Engineer: The target is a bacterial four-helix bundle protein: MVRQPQHFPLWRDANRLLLAIEQAMRDFPRYHKYTLGTDLRRQAMAICQLVRRAAPRGDDQVARVTQLVEAVDDLKLQIQLGKELQAFQSFKHFQAISELVVAVGKQSGGWRTLVPGLACPV

The starting design is a 68-residue minibinder: MSKKKILTKEEAVELIRKSAKEDGIDDPESKETLAAQVFGALIGSGLVEVPDGDPFKTLRWILEELAQ

The predicted pose of the binder on its target:
């Protein structure tokens, strides 16, 4: 059984990002809540799941970490759309979400660069 | 212009050891994953020195240090 690090920055920040998005949904305008808001929540949860599923070594780890990086890039686009639609009612929530998604992106990108050096048989 | 703290590779190993202890991580595969995740996060964030621009050499050194 591969143990998932709970206090490591990427896992911590991905979970904080999910929680920050959940908090922002409380005052998301109803018009956007069940469309873009649902997409934001789903994407943030998927990122947490990818961080967990990419942790074990295996022949598909490079692909799984790459999927994580792509999922973070997609969330950045969804967050930008929310900003342009003025769906985030709290600047503090938007700022926290933005800082966290950038941090998760940098960390997951850095992880992606190292995984090929750990080489698993394909 | 303020100066940012850039970690040495030795400081990065200590951070990884602290994280492993806090999570009760003791098996080699999980330590390797943690080391790659923490060092990768530092590289991606620009917070660690990478001697000679070779992150794989530094990661290998980190893994050797963690095995002691």
């Amino acid at each position: 059984m591969v143990r998932q690090p709970q206090h490591f920055p990427l896992w911590r920040d991905a979970n904080r990002l999910l929680l920050a998005i959940e908090q922002a949904m409380r005052d998301f305008p109803r018009y956007h809540k069940y469309t873009l808001g649902t997409d934001l929540r789903r994407q943030a949860m998927a990122i947490c799941q990818l961080v967990r599923r990419a942790a074990p070594r295996g022949d598909d780890q490079v692909a799984r970490v790459t999927q994580l990086v792509e999922a973070v890039d997609d969330l950045k686009l969804q967050i930008q759309l929310g900003k342009e639609l003025q769906a985030f009612q709290s600047f503090k929530h938007f700022q926290a979400i933005s800082e966290l998604v950038v941090a998760v992106g940098k960390q997951s990108g850095g992880w992606r660069t190292l995984v090929p050096g750990l080489a698993c048989p394909v | 212009m303020s100066k940012k703290k850039i970690l040495t590779k030795e400081e990065a190993v200590e951070l990884i050891r602290k994280s492993a202890k806090e999570d009760g991580i003791d098996d080699p595969e999980s330590k390797e994953t943690l080391a790659a995740q923490v060092f990768g996060a530092l590289i991606g964030s620009g917070l660690v020195e990478v001697p000679d621009g070779d992150p794989f050499k530094t990661l290998r050194w980190i893994l050797e240090e963690l095995a002691q």

How does it sit?

Analyst: Every structure and binding outcome here is computed, with none measured. The binder's helix 2 runs along the target, placing Q37 against target F8 and W111, A41 against Q107, and F39 and I43 against L114. Binder E29 and E32 meet target R57, and T33 meets A55. From helix 3, F56 and L59 also reach target L114, while D23 in helix 1 rests on target H7.

Engineer: The first step replaces the binder's Q37, which lies against target F8 and W111. Is Q37→W a good idea or a bad idea for binding?

Analyst: A bad idea; predicted binding drops sharply. No reliable pose emerges. Tryptophan is probably too bulky for a space already bordered by aromatic rings.

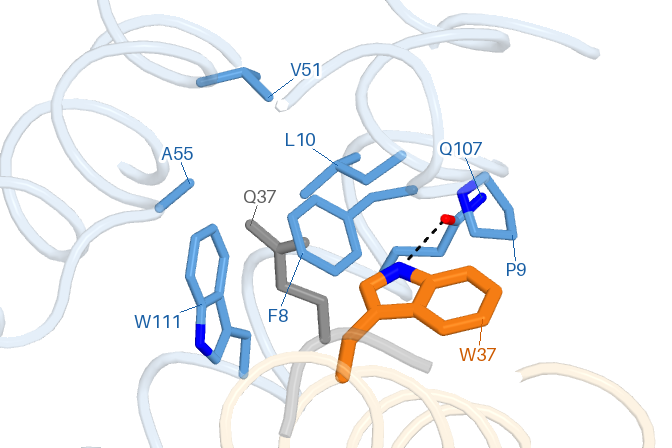
Q37→W near target F8 and W111, with the old side chain gray, the new one orange and target residues blue. In every panel, a dashed line is a polar contact in that particular model; only those that persist from model to model count as bonds in the text.

Engineer: Tell me if Q37→D with L59→Q compromises binding. Q37 has those same neighbors, and L59 contacts target L114 and L118.

Analyst: Yes, severely, in the prediction, and the complex is left uncertain. Either could be responsible, since both make a hydrophobic contact more polar.

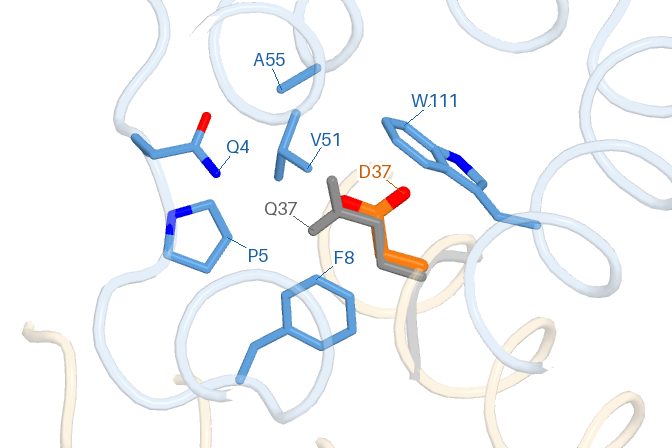
Q37→D laid onto the earlier design's pose, near target F8, A55 and W111.

Engineer: Predict the consequence of S30→Q with F39→V for target engagement. In helix 2, S30 grazes target R3 and F39 leans on L114.

Analyst: Probably weaker engagement, with no dependable placement. Valine may be too short to cover target L114, though the glutamine could also contribute.

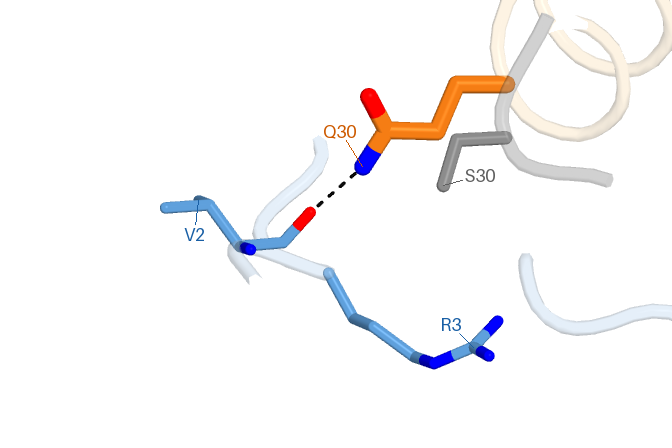
S30→Q beside target V2 and R3.

Engineer: E32 forms a salt bridge with target R57, and S45 just brushes target K106. What is your verdict on E32→R with S45→A: help, hindrance or neither?

Analyst: A major hindrance to predicted binding, leaving the pose unresolved. Putting a positive charge opposite target R57 is the likelier cause, but it isn't tested alone.

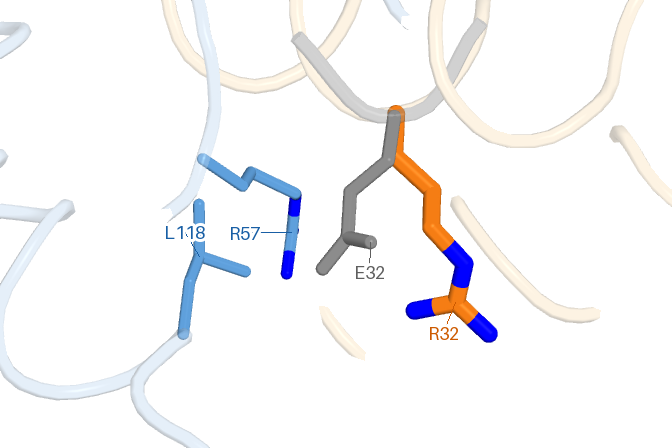
E32→R near target R57 and L118.

Engineer: True or false: D27→E with S45→T would boost affinity. Loop residue D27 hardly reaches target R3, and S45 has that faint contact with K106.

Analyst: False; predicted affinity goes down, and the docking becomes doubtful. Both substitutions are conservative, and such marginal contacts don't explain the loss.

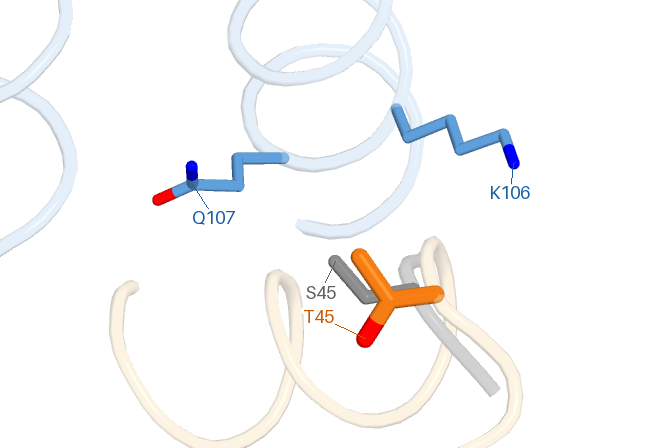
S45→T beside target K106 and Q107.

Engineer: L34, in helix 2, skims target F8. Good idea or bad idea, L34→M?

Analyst: Neither, really. Modelled binding holds about steady. Methionine settles against target F8, while binder E29 loses its packing on target R57, so the effects may cancel. The starting design remains the current lead.

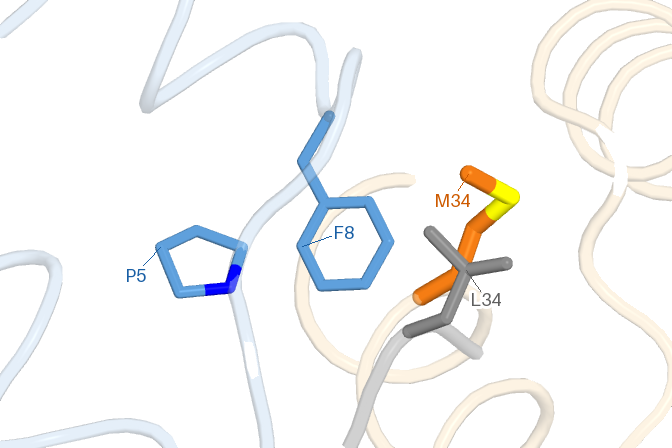
L34→M near target P5 and F8.

Engineer: Take that same leucine at the edge of target F8, and tell me if L34→K compromises binding.

Analyst: Yes, predicted binding is badly compromised, and no convincing complex forms. Since leucine and methionine both serve, the position seems to need a hydrophobic side chain rather than a charge.

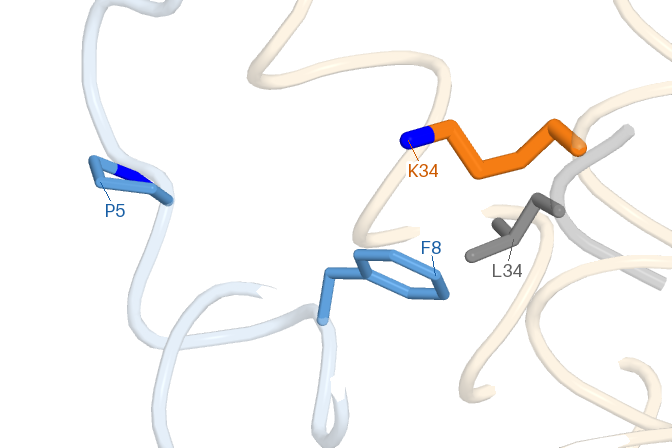
L34→K near target P5 and F8.

Engineer: A36, in helix 2, sits just within reach of target W111, L114 and L118. Predict the consequence of A36→I.

Analyst: Probably weaker engagement, with the binder's position unsettled. The surroundings are hydrophobic, so shape may be the problem: isoleucine branches right beside the backbone, where it could crowd the interface.

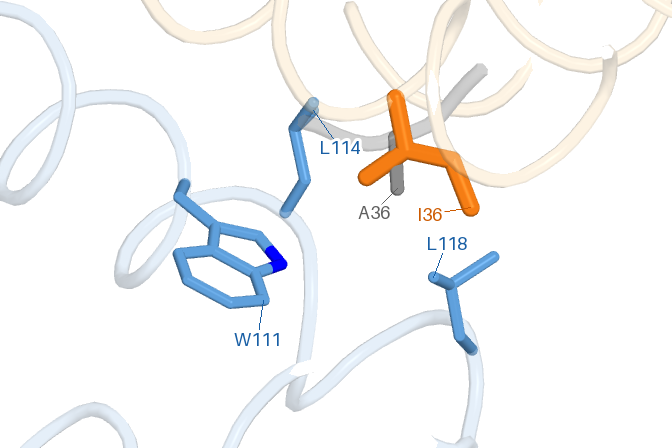
A36→I facing target W111, L114 and L118.

Engineer: What is your verdict on A36→M with A41→M? A36 has only those light contacts, and A41 rests on target Q107.

Analyst: A large help, by the prediction, and this becomes the current lead. M36 nestles against target R57, W111, L114, V115 and L118, while M41 touches K106 as well as Q107. Binder S30 gains contact with target F8, T33 with W111, and L63 with L118. A flexible, unbranched chain at 36 plausibly fills space that alanine leaves empty, though this step can't divide the credit.

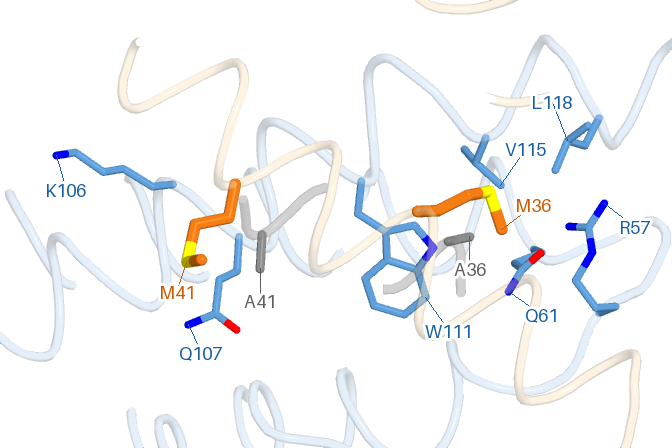
A36→M and A41→M among target R57, K106, Q107, W111, V115 and L118.

Engineer: In this lead, D23 of helix 1 makes a salt bridge with target R12. True or false: D23→P would boost affinity.

Analyst: False; computed affinity falls steeply, and no pose is trustworthy. Proline removes the charge that pairs with target R12 and may also distort the helix.

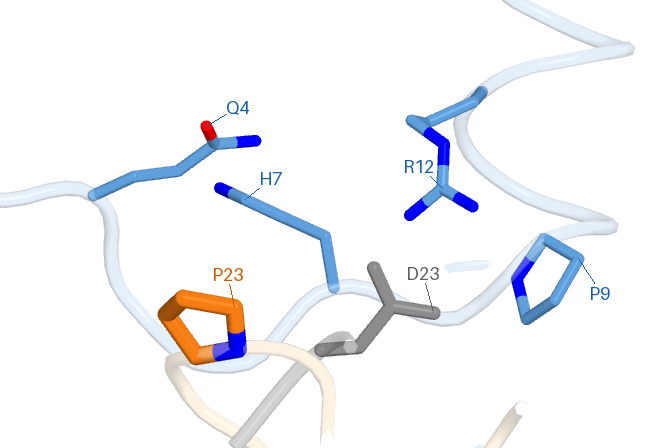
D23→P laid onto the earlier design's pose, near target H7, P9 and R12.

Engineer: D27 now has no lasting contact with the target, while E32 still pairs with target R57. Good idea or bad idea, D27→N with E32→K?

Analyst: A bad idea; predicted binding drops heavily, without a settled complex. Both pairs that put a positive charge at 32 fare poorly, which suggests repulsion from target R57, although neither isolates it.

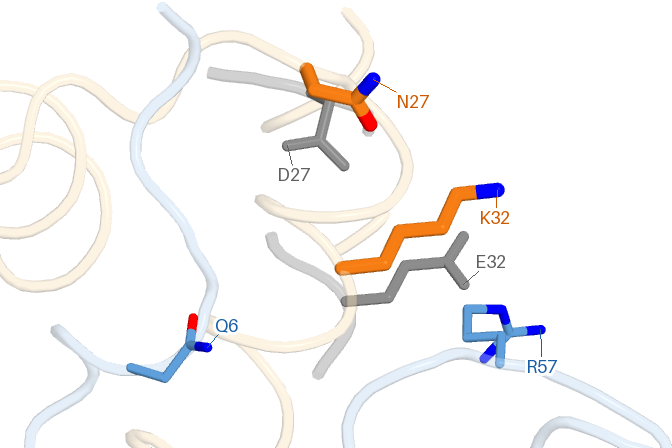
E32→K and D27→N with target R57 and Q6.

Engineer: Tell me if D23→V with T33→S compromises binding. D23 pairs with target R12. T33 touches target F8, A55 and W111, and hydrogen-bonds to Q61 and the A55 backbone.

Analyst: Yes, the expected loss is large, and the arrangement is unclear. Valine, like proline, gives up the salt bridge, while serine lacks threonine's methyl group for packing. Either or both may matter.

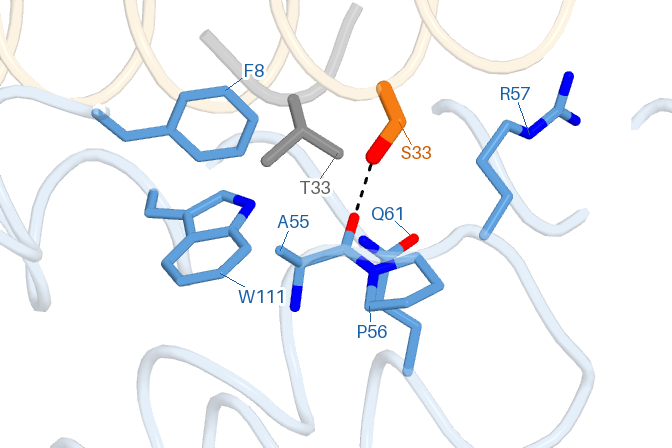
T33→S among target F8, A55, Q61 and W111.

Engineer: Loop residues G24 and D26 make no persistent contact with the target. Predict the consequence of G24→S with D26→Q.

Analyst: Probably no real change in engagement. The new side chains also stay clear of the target, which presumably explains the tolerance. The current lead stands.

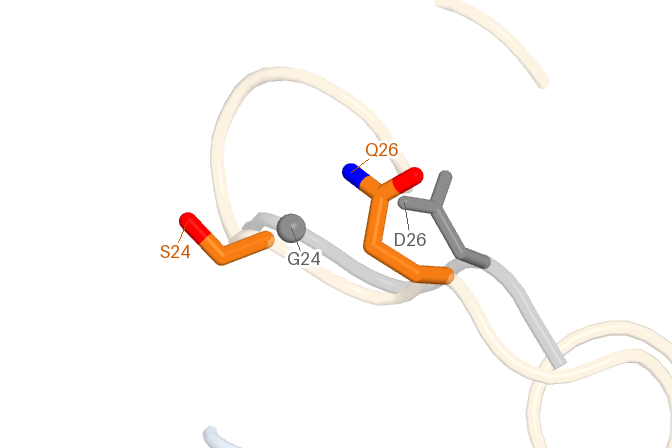
G24→S and D26→Q, with no target residue close enough to draw.

Engineer: Between those positions, I25 lies on target F8, and over in helix 3, L59 lies on target L118. Your verdict on I25→Q with L59→T?

Analyst: A serious hindrance in the model, which finds no firm placement. Each swaps a hydrophobic contact for a more polar side chain, a plausible cost at either site.

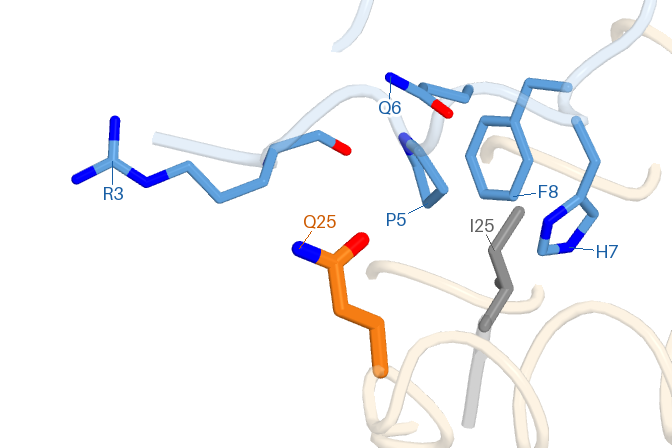
I25→Q near target P5, H7 and F8.

Engineer: M36 contacts target R57, W111, L114, V115 and L118. True or false: M36→L would boost affinity.

Analyst: False; predicted affinity plunges, and the pose is no longer credible. With leucine and isoleucine both faring poorly, hydrophobicity alone seems insufficient. The site probably needs methionine's reach and slender shape.

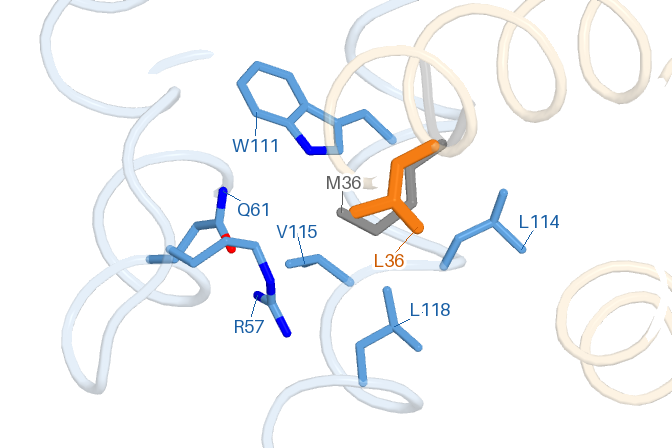
M36→L among target R57, W111, L114, V115 and L118.

Engineer: Back to L59, against target L118. Is L59→F a good idea or a bad idea?

Analyst: A bad idea; modelled binding drops. Phenylalanine touches both target L114 and L118, so lost contact doesn't explain it. The rigid ring may simply fit less comfortably than leucine.

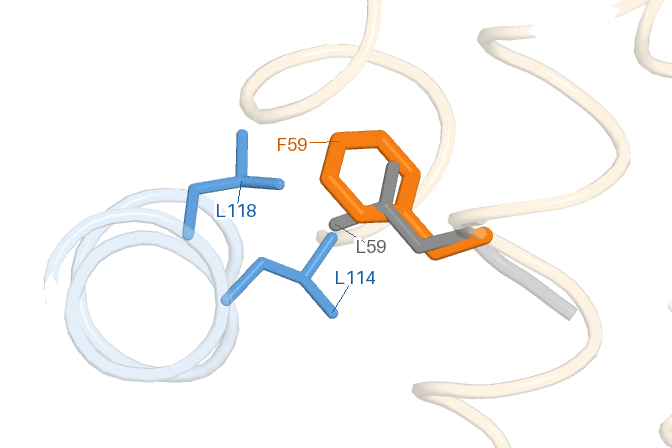
L59→F beside target L114 and L118.

Engineer: Tell me if I25→F with L63→Y compromises binding. I25 sits on target F8, and L63 on target L118.

Analyst: Yes, predicted binding suffers greatly, with no clear docking. Aromatic rings may overfill one or both sites, but their effects can't be separated.

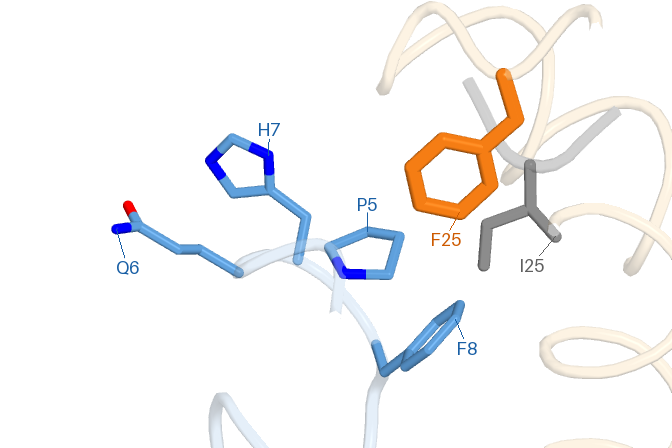
I25→F near target P5, H7 and F8.

Engineer: G44, in helix 2, has no stable contact with the target. Predict the consequence of G44→Q.

Analyst: Probably stronger engagement, making this the current lead. Q44 lies across target K106, G109 and G110. Those glycines likely leave room for a long side chain, and glutamine also favors a helix more than glycine does. The gain comes despite binder T33 losing its packing and hydrogen bond with target A55, and M36 losing contact with target R57.

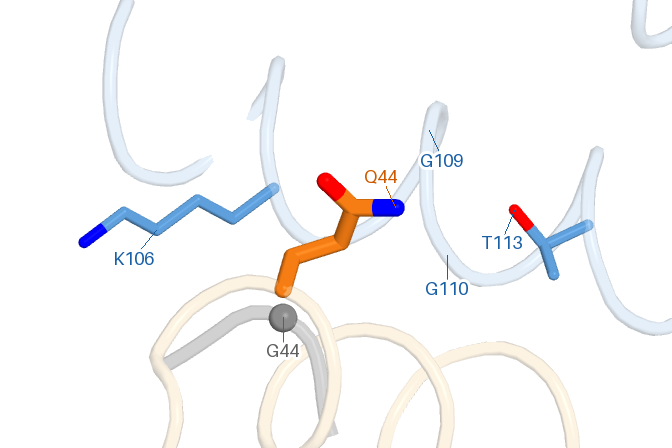
G44→Q beside target K106, G109, G110 and T113.

Engineer: M41 touches target K106 and Q107, and F56 in helix 3 touches target L114 and G117. Your verdict on M41→A with F56→R?

Analyst: A help to predicted binding, and both carry into the current lead. R56 still contacts target L114 and now hydrogen-bonds to the backbone of T113, L114 and V115. That is where a target helix ends, and its exposed carbonyls should suit arginine. A41 keeps the contacts with target K106 and Q107, while binder S45 gains packing and a hydrogen bond with K106. Methionine at 41 appears dispensable, but neither substitution can claim the gain alone.

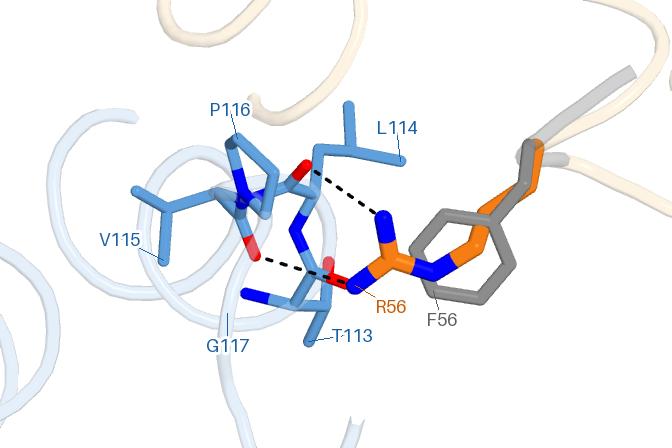
F56→R beside target T113, L114, V115 and P116.

Engineer: Which design comes out best overall?

Analyst: That one, which differs from the start by A36→M, G44→Q and F56→R. It is predicted to bind far better, with a confidently modelled interface. Its sequence is: MSKKKILTKEEAVELIRKSAKEDGIDDPESKETLAMQVFGALIQSGLVEVPDGDPRKTLRWILEELAQ

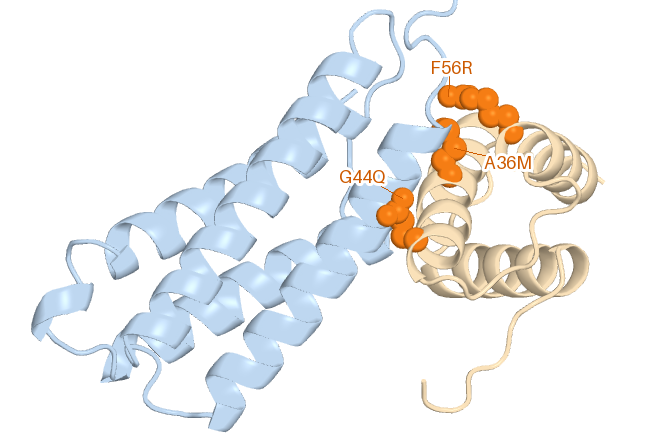
The whole final complex, with the target pale blue, the binder pale orange and side chains that differ from the start as orange spheres.

Engineer: So what does this target want from a binder?

Analyst: The predictions favor a closely fitted hydrophobic center, carried mostly by helix 2. Methionine at binder position 36 reaches target W111, L114 and V115, with F39 and L59 also covering L114. Binder I25, S30, T33 and L34 surround target F8, and position 34 accepts leucine or methionine. The neutral Q37 fits against target L10 and W111.

Around that center, they favor acidic residues at 23 and 32, facing target R12 and R57. Glutamine at 44 covers the target's glycine patch, and the best design combines alanine at 41, serine at 45 beside target K106, and arginine at 56 against the target's helix end. Loop positions 24 and 26 show some freedom.

They disfavor branched side chains at 36, aromatic bulk at 37 or 59, lysine at 34 and proline at 23. On weaker evidence, from paired substitutions, they also argue against positive charge at 32, polar residues at 25 or 59, and shrinking F39.